Side-chain swaps in a nanobody against a Ppx/GppA phosphatase C-terminal domain protein

The target was a Ppx/GppA phosphatase C-terminal domain-containing protein from Actinomycetota, of which the sequence used may be a single domain. The site comprised a helical face, neighbouring strands and nearby loops, mixing hydrophobic and acidic residues.

Target sequence: MSPPSPHHRHSYYVIRNSDLLSGFTDREIELIALIARYHRKGLPRATHPEFAALPKADQRLVRACAGLLRICIGLDRTHDARVAAIEVQADDGLLTVTAVPRDGVDIGLELFSAAERTDLLTEALDLTVQVAGAT

Starting nanobody (VHH): QVQLVESGGGLVQPGGSLRLSCAASGFTISGYIMNWYRQVPGQGLEWVTSIDKNGKTHYADSVKGRFTVSRDNPKSTVSLQMNSLKPEDTGVYYCMAQATRPSQDSHWGQGTQVTVSS

Predicted structure:
Amino acid sequence: MSPPSPHHRHSYYVIRNSDLLSGFTDREIELIALIARYHRKGLPRATHPEFAALPKADQRLVRACAGLLRICIGLDRTHDARVAAIEVQADDGLLTVTAVPRDGVDIGLELFSAAERTDLLTEALDLTVQVAGAT
Amino acid sequence: QVQLVESGGGLVQPGGSLRLSCAASGFTISGYIMNWYRQVPGQGLEWVTSIDKNGKTHYADSVKGRFTVSRDNPKSTVSLQMNSLKPEDTGVYYCMAQATRPSQDSHWGQGTQVTVSS
């Protein structure tokens, strides 16, 4: 796995310096920025200074949220907003991410793409993660 | 080369049974969560069942009590026993090896057709 590309660092700095997030604390903005930086495969790493400086609870949060973001990117791969909503349920070691399609829209490709992107969330939560479509 | 190959599909009457098999080559399944998905006509892709590295299983509500997943890591195979089949179970069944670490890749099989029709 390569180190993160420069545009992932750019997302961190855009978020960190954006006034669009004015309703959040500095901690919340830092966590959001790290999640945006680290949603890609192979990250975050303990040697990255911004991540390594976090308390362990925040590190777990960043990994989990980045994992969810990876799934959501798969669900909107075409940027057509074919998925209207996401529902999440946890039950005895299984996490189900249910994608609710817009009326009558087929989301098979979105579900395939999201199912391939469950690895980071699986690792972060140590759970079986599956993606399903709602009727 | 990494490959998953499903077999055992076919035409069966409602109430019948089928046993699907998934053979892996080019990698070790022991580190993966193994899944069955199905592509149901008119409904898209549906998760059916998972079996984790330790053999713990999970099933979609629509198949609980009728389907049983198992794995044989030394033989690099996963099986799906499907009993009490219904027309709603018709579809293409895919075996999928789910990465559990970001350094791994997930792998999909090419699918096997199951048709439940009277």

Residues are numbered sequentially along each chain, not by an antibody scheme. All structures and outcomes were computed, so experiments might show different effects. Each variant was made from the best design so far, the incumbent, and compared with it.

1. The first variant swapped the binder's H to V at position 58, in CDR2, and P to E at position 102, in CDR3. H58 had rested on target L94, while P102 had grazed a patch including target D119, L120 and E123. Predicted binding was greatly reduced. No reliable pose emerged; a glutamate near acidic residues may have been unfavourable, but the swaps were not separated.

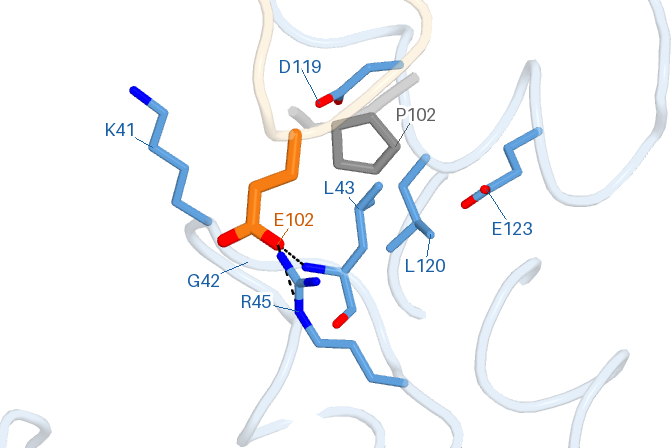
The P to E swap at position 102, with the old side chain gray, the new one orange, and target residues including K41, D119 and E123 blue. These views use one predicted model apiece and draw its polar contacts as dashes; the text goes by what most predictions agree on, which may be fewer bonds.

2. H to E at position 58 replaced the histidine lying against target L94. This variant came out far behind in the prediction. It could not be placed with confidence, possibly because target D92 repelled the new negative charge.

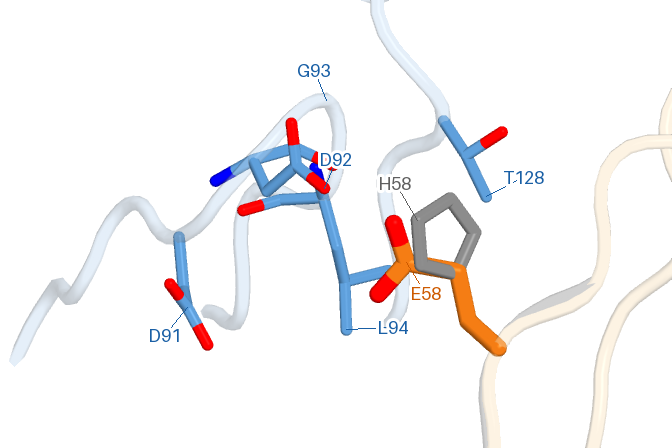
H to E at position 58, laid onto the earlier design's pose, with target D91, D92 and L94.

3. S to H at position 50 enlarged a CDR2 residue that had only brushed target T128. Predicted affinity decreased. The pose was uncertain, and the rigid, polar ring may have suited the space poorly.

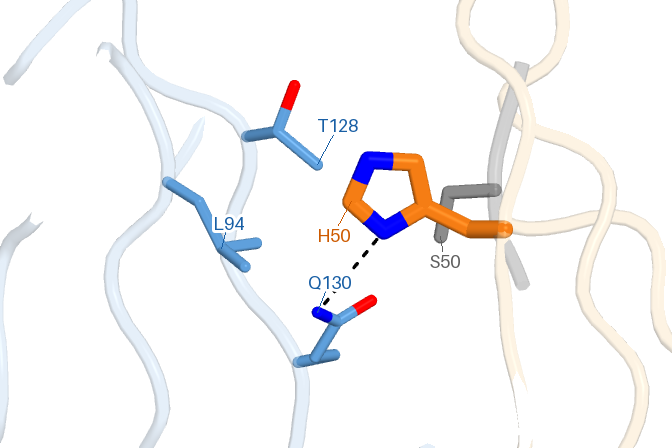
S to H at position 50, with target L94, T128 and Q130.

4. S to L at position 50 changed the same serine at the edge of target T128. The variant was predicted to bind far better and became the incumbent. L50 lay against target T128 and Q130, probably filling a gap with nonpolar surface. Elsewhere, binder Y37 gained a hydrogen bond to the target V131 backbone, and binder M96 met target A115 and E116. Binder W47 lost contact with target L94, binder Q98 its hydrogen bond to target T122, and binder D105 its salt bridge to target K41.

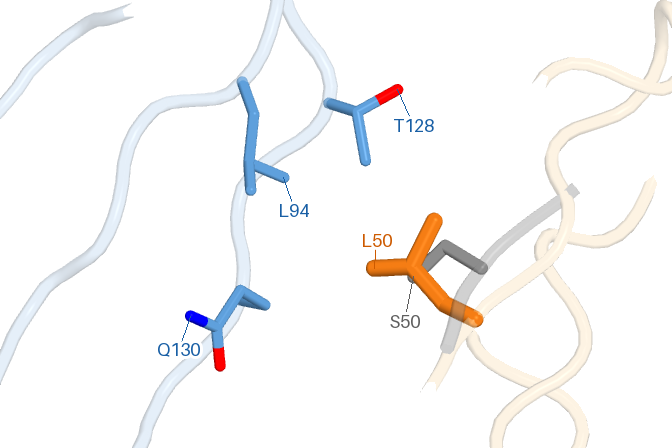
S to L at position 50, with target L94, T128 and Q130.

5. T to M at position 100 and S to L at position 106 altered CDR3 residues touching target T122 and E116, respectively. Together they were predicted to weaken binding sharply. No dependable pose was found, and either larger side chain may have crowded the helix.

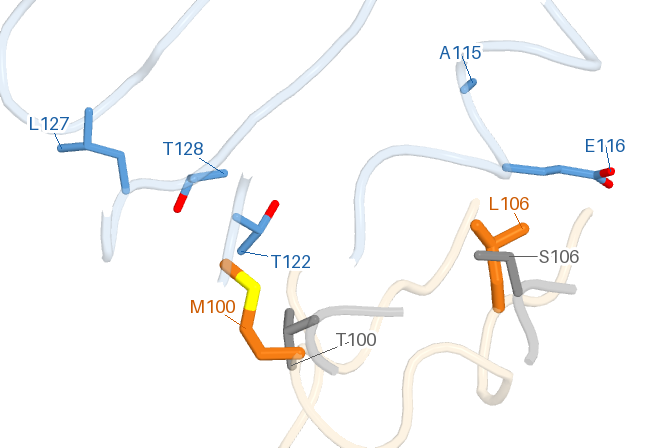
T to M at position 100 and S to L at position 106, with target A115, E116 and T122.

6. T to V at position 100 exchanged a hydroxyl for a methyl on the residue contacting target T122. Predicted binding was essentially unchanged, and the incumbent kept its threonine. Valine made the same contact, suggesting that shape mattered more than the hydroxyl.

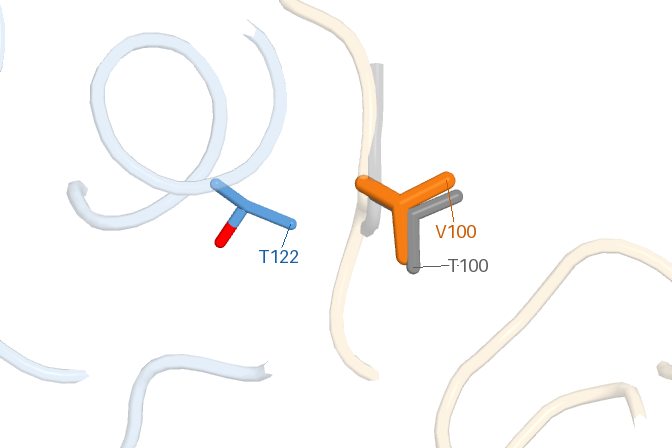
T to V at position 100, with target T122.

7. L to S at position 50 was combined with P to V at position 102. In the incumbent, L50 touched target T128 and Q130, and P102 sat against target L43, D119, L120 and E123. The pair was predicted to bind worse. S50 scarcely reached T128, and V102 retained only L120. These losses probably outweighed gains elsewhere, such as binder W47 returning to target L94.

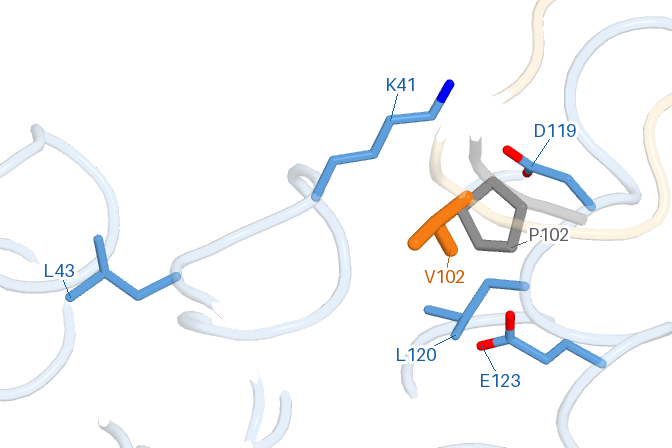
P to V at position 102, with target L43, D119, L120 and E123.

8. T to D at position 100 and S to T at position 106 changed the residues resting on target T122 and E116. Predicted affinity decreased steeply. T106 still touched E116, but D100 only skimmed target D119, T122 and E123, and binder M96, P102 and W108 lost some packing. Repulsion from the acidic helix was a plausible cause, although the aspartate was not tested alone.

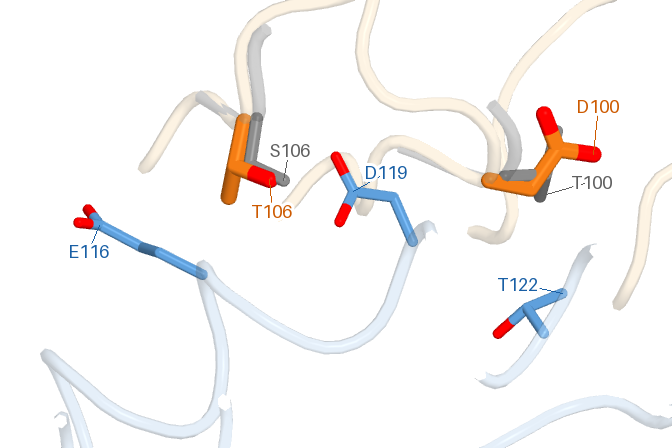
T to D at position 100 and S to T at position 106, with target E116, D119 and T122.

9. K to P at position 56 replaced a CDR2 lysine that formed a salt bridge with target D92 and a hydrogen bond to its backbone. The variant came out behind in the prediction. Proline made no lasting target contact, and a new hydrogen bond from binder D52 to target T128 apparently did not compensate for the lost charge pair.

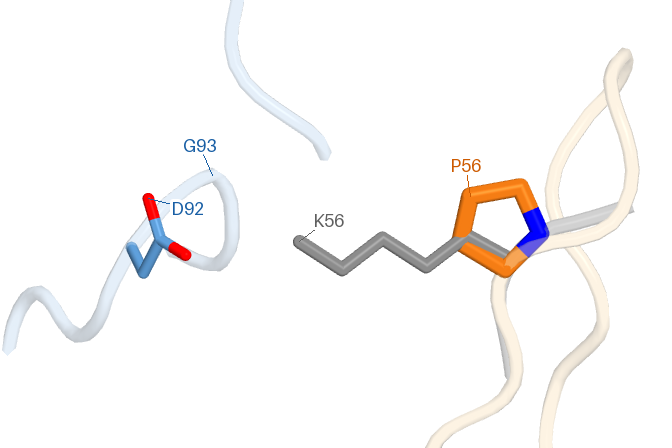
K to P at position 56, with target D92 and G93.

10. I to L at position 33, in CDR1, accompanied A to N at position 99, in CDR3. I33 had leaned on target T128, while A99 had lightly touched target T118 and D119. Predicted binding was reduced. Both new residues made similar contacts, but binder M96, T100 and P102 lost their packing against target E116, T122 and L120, respectively, suggesting that CDR3 had shifted.

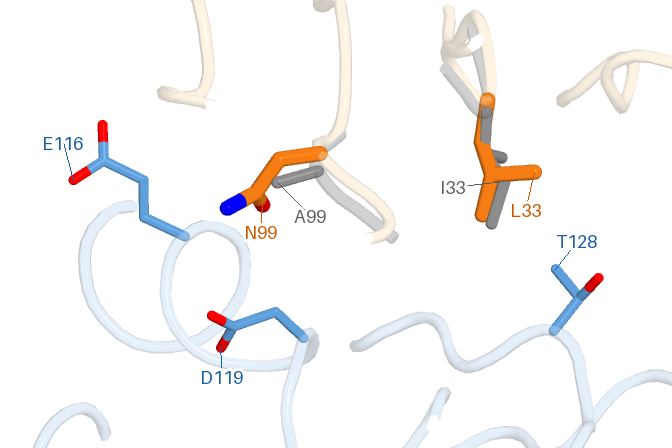
I to L at position 33 and A to N at position 99, with target E116, D119 and T128.

11. L to F at position 50 was paired with P to I at position 102. The leucine had contacted target T128 and Q130, and the proline target L43, D119, L120 and E123. The variant was predicted to bind far worse. F50 additionally reached target L94, while I102 lost D119, and binder M96 and S106 lost target E116. Extra bulk at either position may have unseated CDR3, though the contacts did not clearly explain so large a drop.

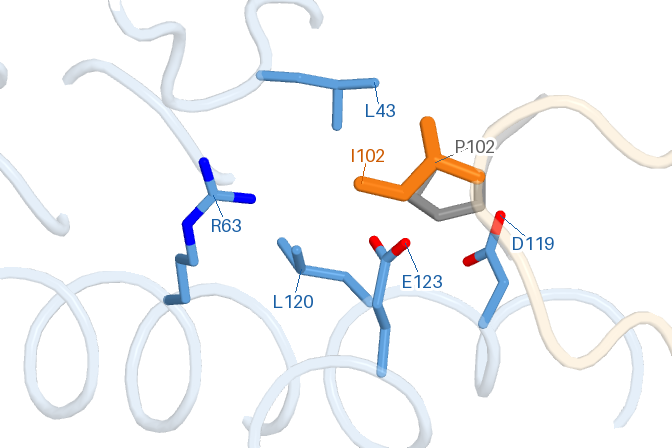
P to I at position 102, with target L43, D119, L120 and E123.

12. S to K at position 106 replaced the serine lying against target E116. Predicted affinity decreased greatly, and no trustworthy pose was obtained. Although lysine can pair with glutamate, there may have been too little room for its long side chain.

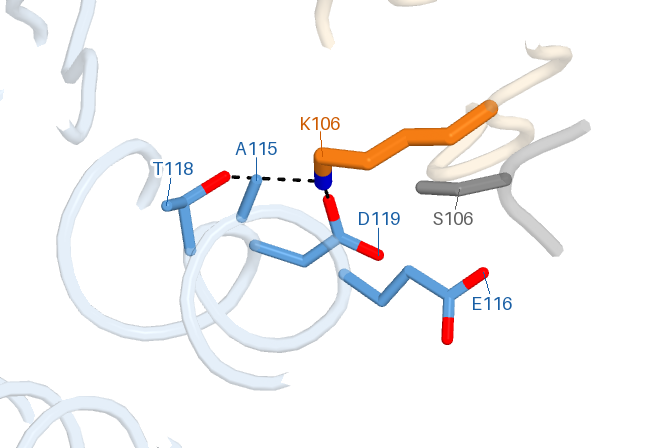
S to K at position 106, with target A115, E116 and D119.

13. L to Q at position 50 put an amide where leucine had met target T128 and Q130. The swap was predicted to weaken binding severely, leaving the pose unresolved. Alongside the serine, histidine and phenylalanine variants, this suggested a preference for a medium-sized aliphatic side chain.

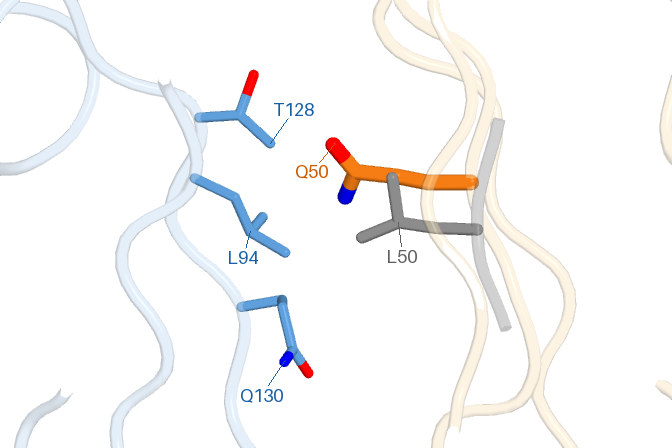
L to Q at position 50, with target L94, T128 and Q130.

14. M to F at position 96 changed a residue at the base of CDR3 that touched target A115 and E116. Predicted binding was improved, and F96 was carried forward with L50. The contact partners stayed the same, so they did not explain the gain; the stiffer ring may have covered the helix more snugly.

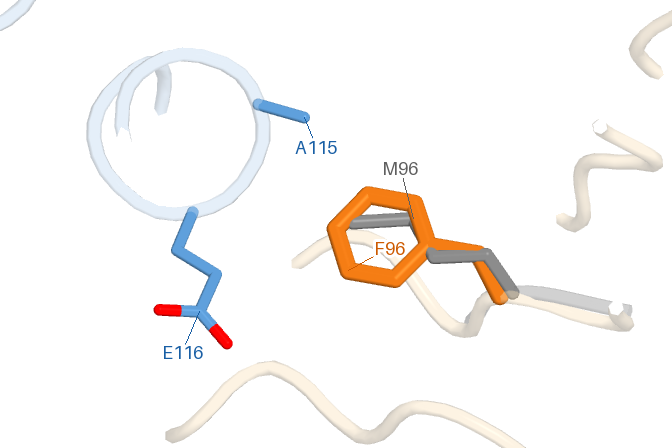
M to F at position 96, with target A115 and E116.

15. I to T at position 33 and H to R at position 58 replaced residues resting on target T128 and L94, respectively. The variant came out ahead in the prediction, and both swaps entered the incumbent. T33 only grazed T128, whereas R58 kept the L94 contact and hydrogen-bonded to the target D92 backbone. A positive charge beside this acidic loop may have helped, consistent with the earlier glutamate result, but neither swap was isolated.

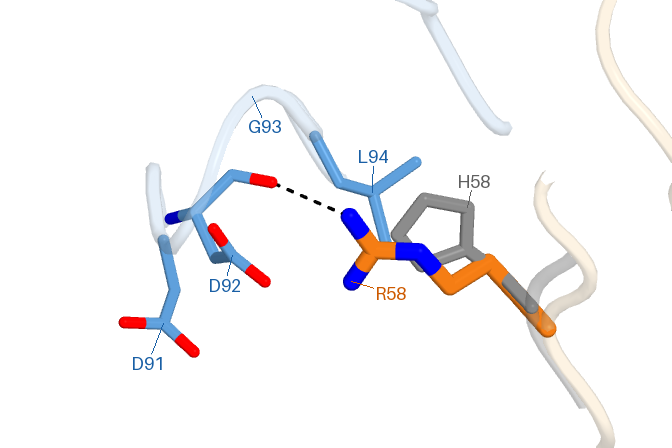
H to R at position 58, with target D91, D92, G93 and L94.

16. R to T at position 101 shortened a CDR3 residue in marginal contact with target D119 and E123. Predicted affinity stayed about level, and the swap was not kept. T101 formed a hydrogen bond to E123, perhaps offsetting the loss of arginine's attraction to the acidic surface.

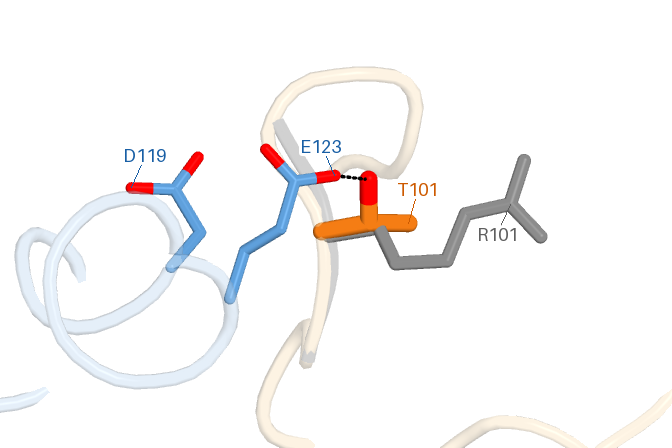
R to T at position 101, with target D119 and E123.

17. Q to G at position 98 removed a CDR3 side chain that hydrogen-bonded to target T118 and the target V129 backbone. The variant was predicted to bind worse. Glycine held no stable target contact, so the likely cost was the lost link to both helix and strand, perhaps with added loop flexibility.

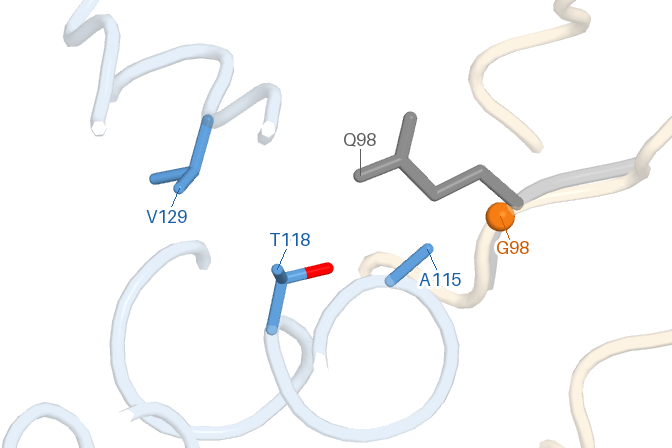
Q to G at position 98, with target A115, T118 and V129.

The best design overall was variant 15, which carried I to T at position 33, S to L at position 50, H to R at position 58 and M to F at position 96. It had a confidently modelled interface and was predicted to bind far better than the starting nanobody.

Final sequence: QVQLVESGGGLVQPGGSLRLSCAASGFTISGYTMNWYRQVPGQGLEWVTLIDKNGKTRYADSVKGRFTVSRDNPKSTVSLQMNSLKPEDTGVYYCFAQATRPSQDSHWGQGTQVTVSS

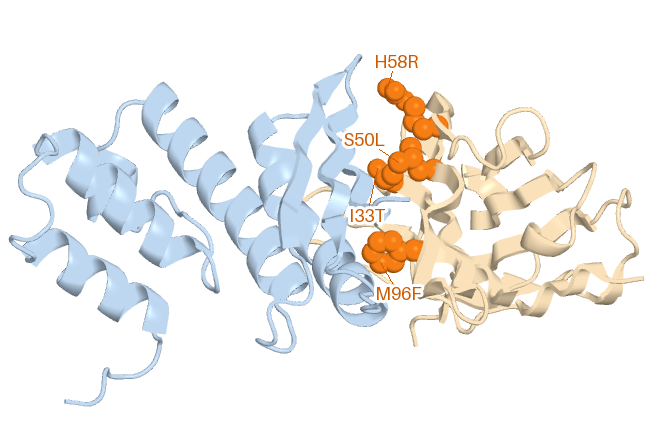
The whole final complex, with the target pale blue, the binder pale orange, and side chains that differ from the start as orange spheres.

Along the target's strands and adjoining loop, the predictions favored leucine at binder position 50, against target T128, and positive side chains at positions 56 and 58, near target D92. On the helix, they favored phenylalanine over methionine at position 96, against target A115 and E116, and a hydrogen-bonding glutamine at position 98. Compact threonine or valine suited position 100. Serine at 106 and proline at 102 were best retained, although the proline was only ever changed alongside another residue.

The binder's framework also carried the modelled interface, though it was never varied. L45 and W108 covered target F112, W47 lay on target Q130 and A132, and Y37 hydrogen-bonded to the target V131 backbone.

The predictions disfavored polar or ring-shaped replacements for binder L50, long side chains at position 106, and loss of the K56 or Q98 interactions. They also disfavored acidic residues facing the target's acidic patches, most clearly at position 58 and, in paired swaps, at positions 100 and 102.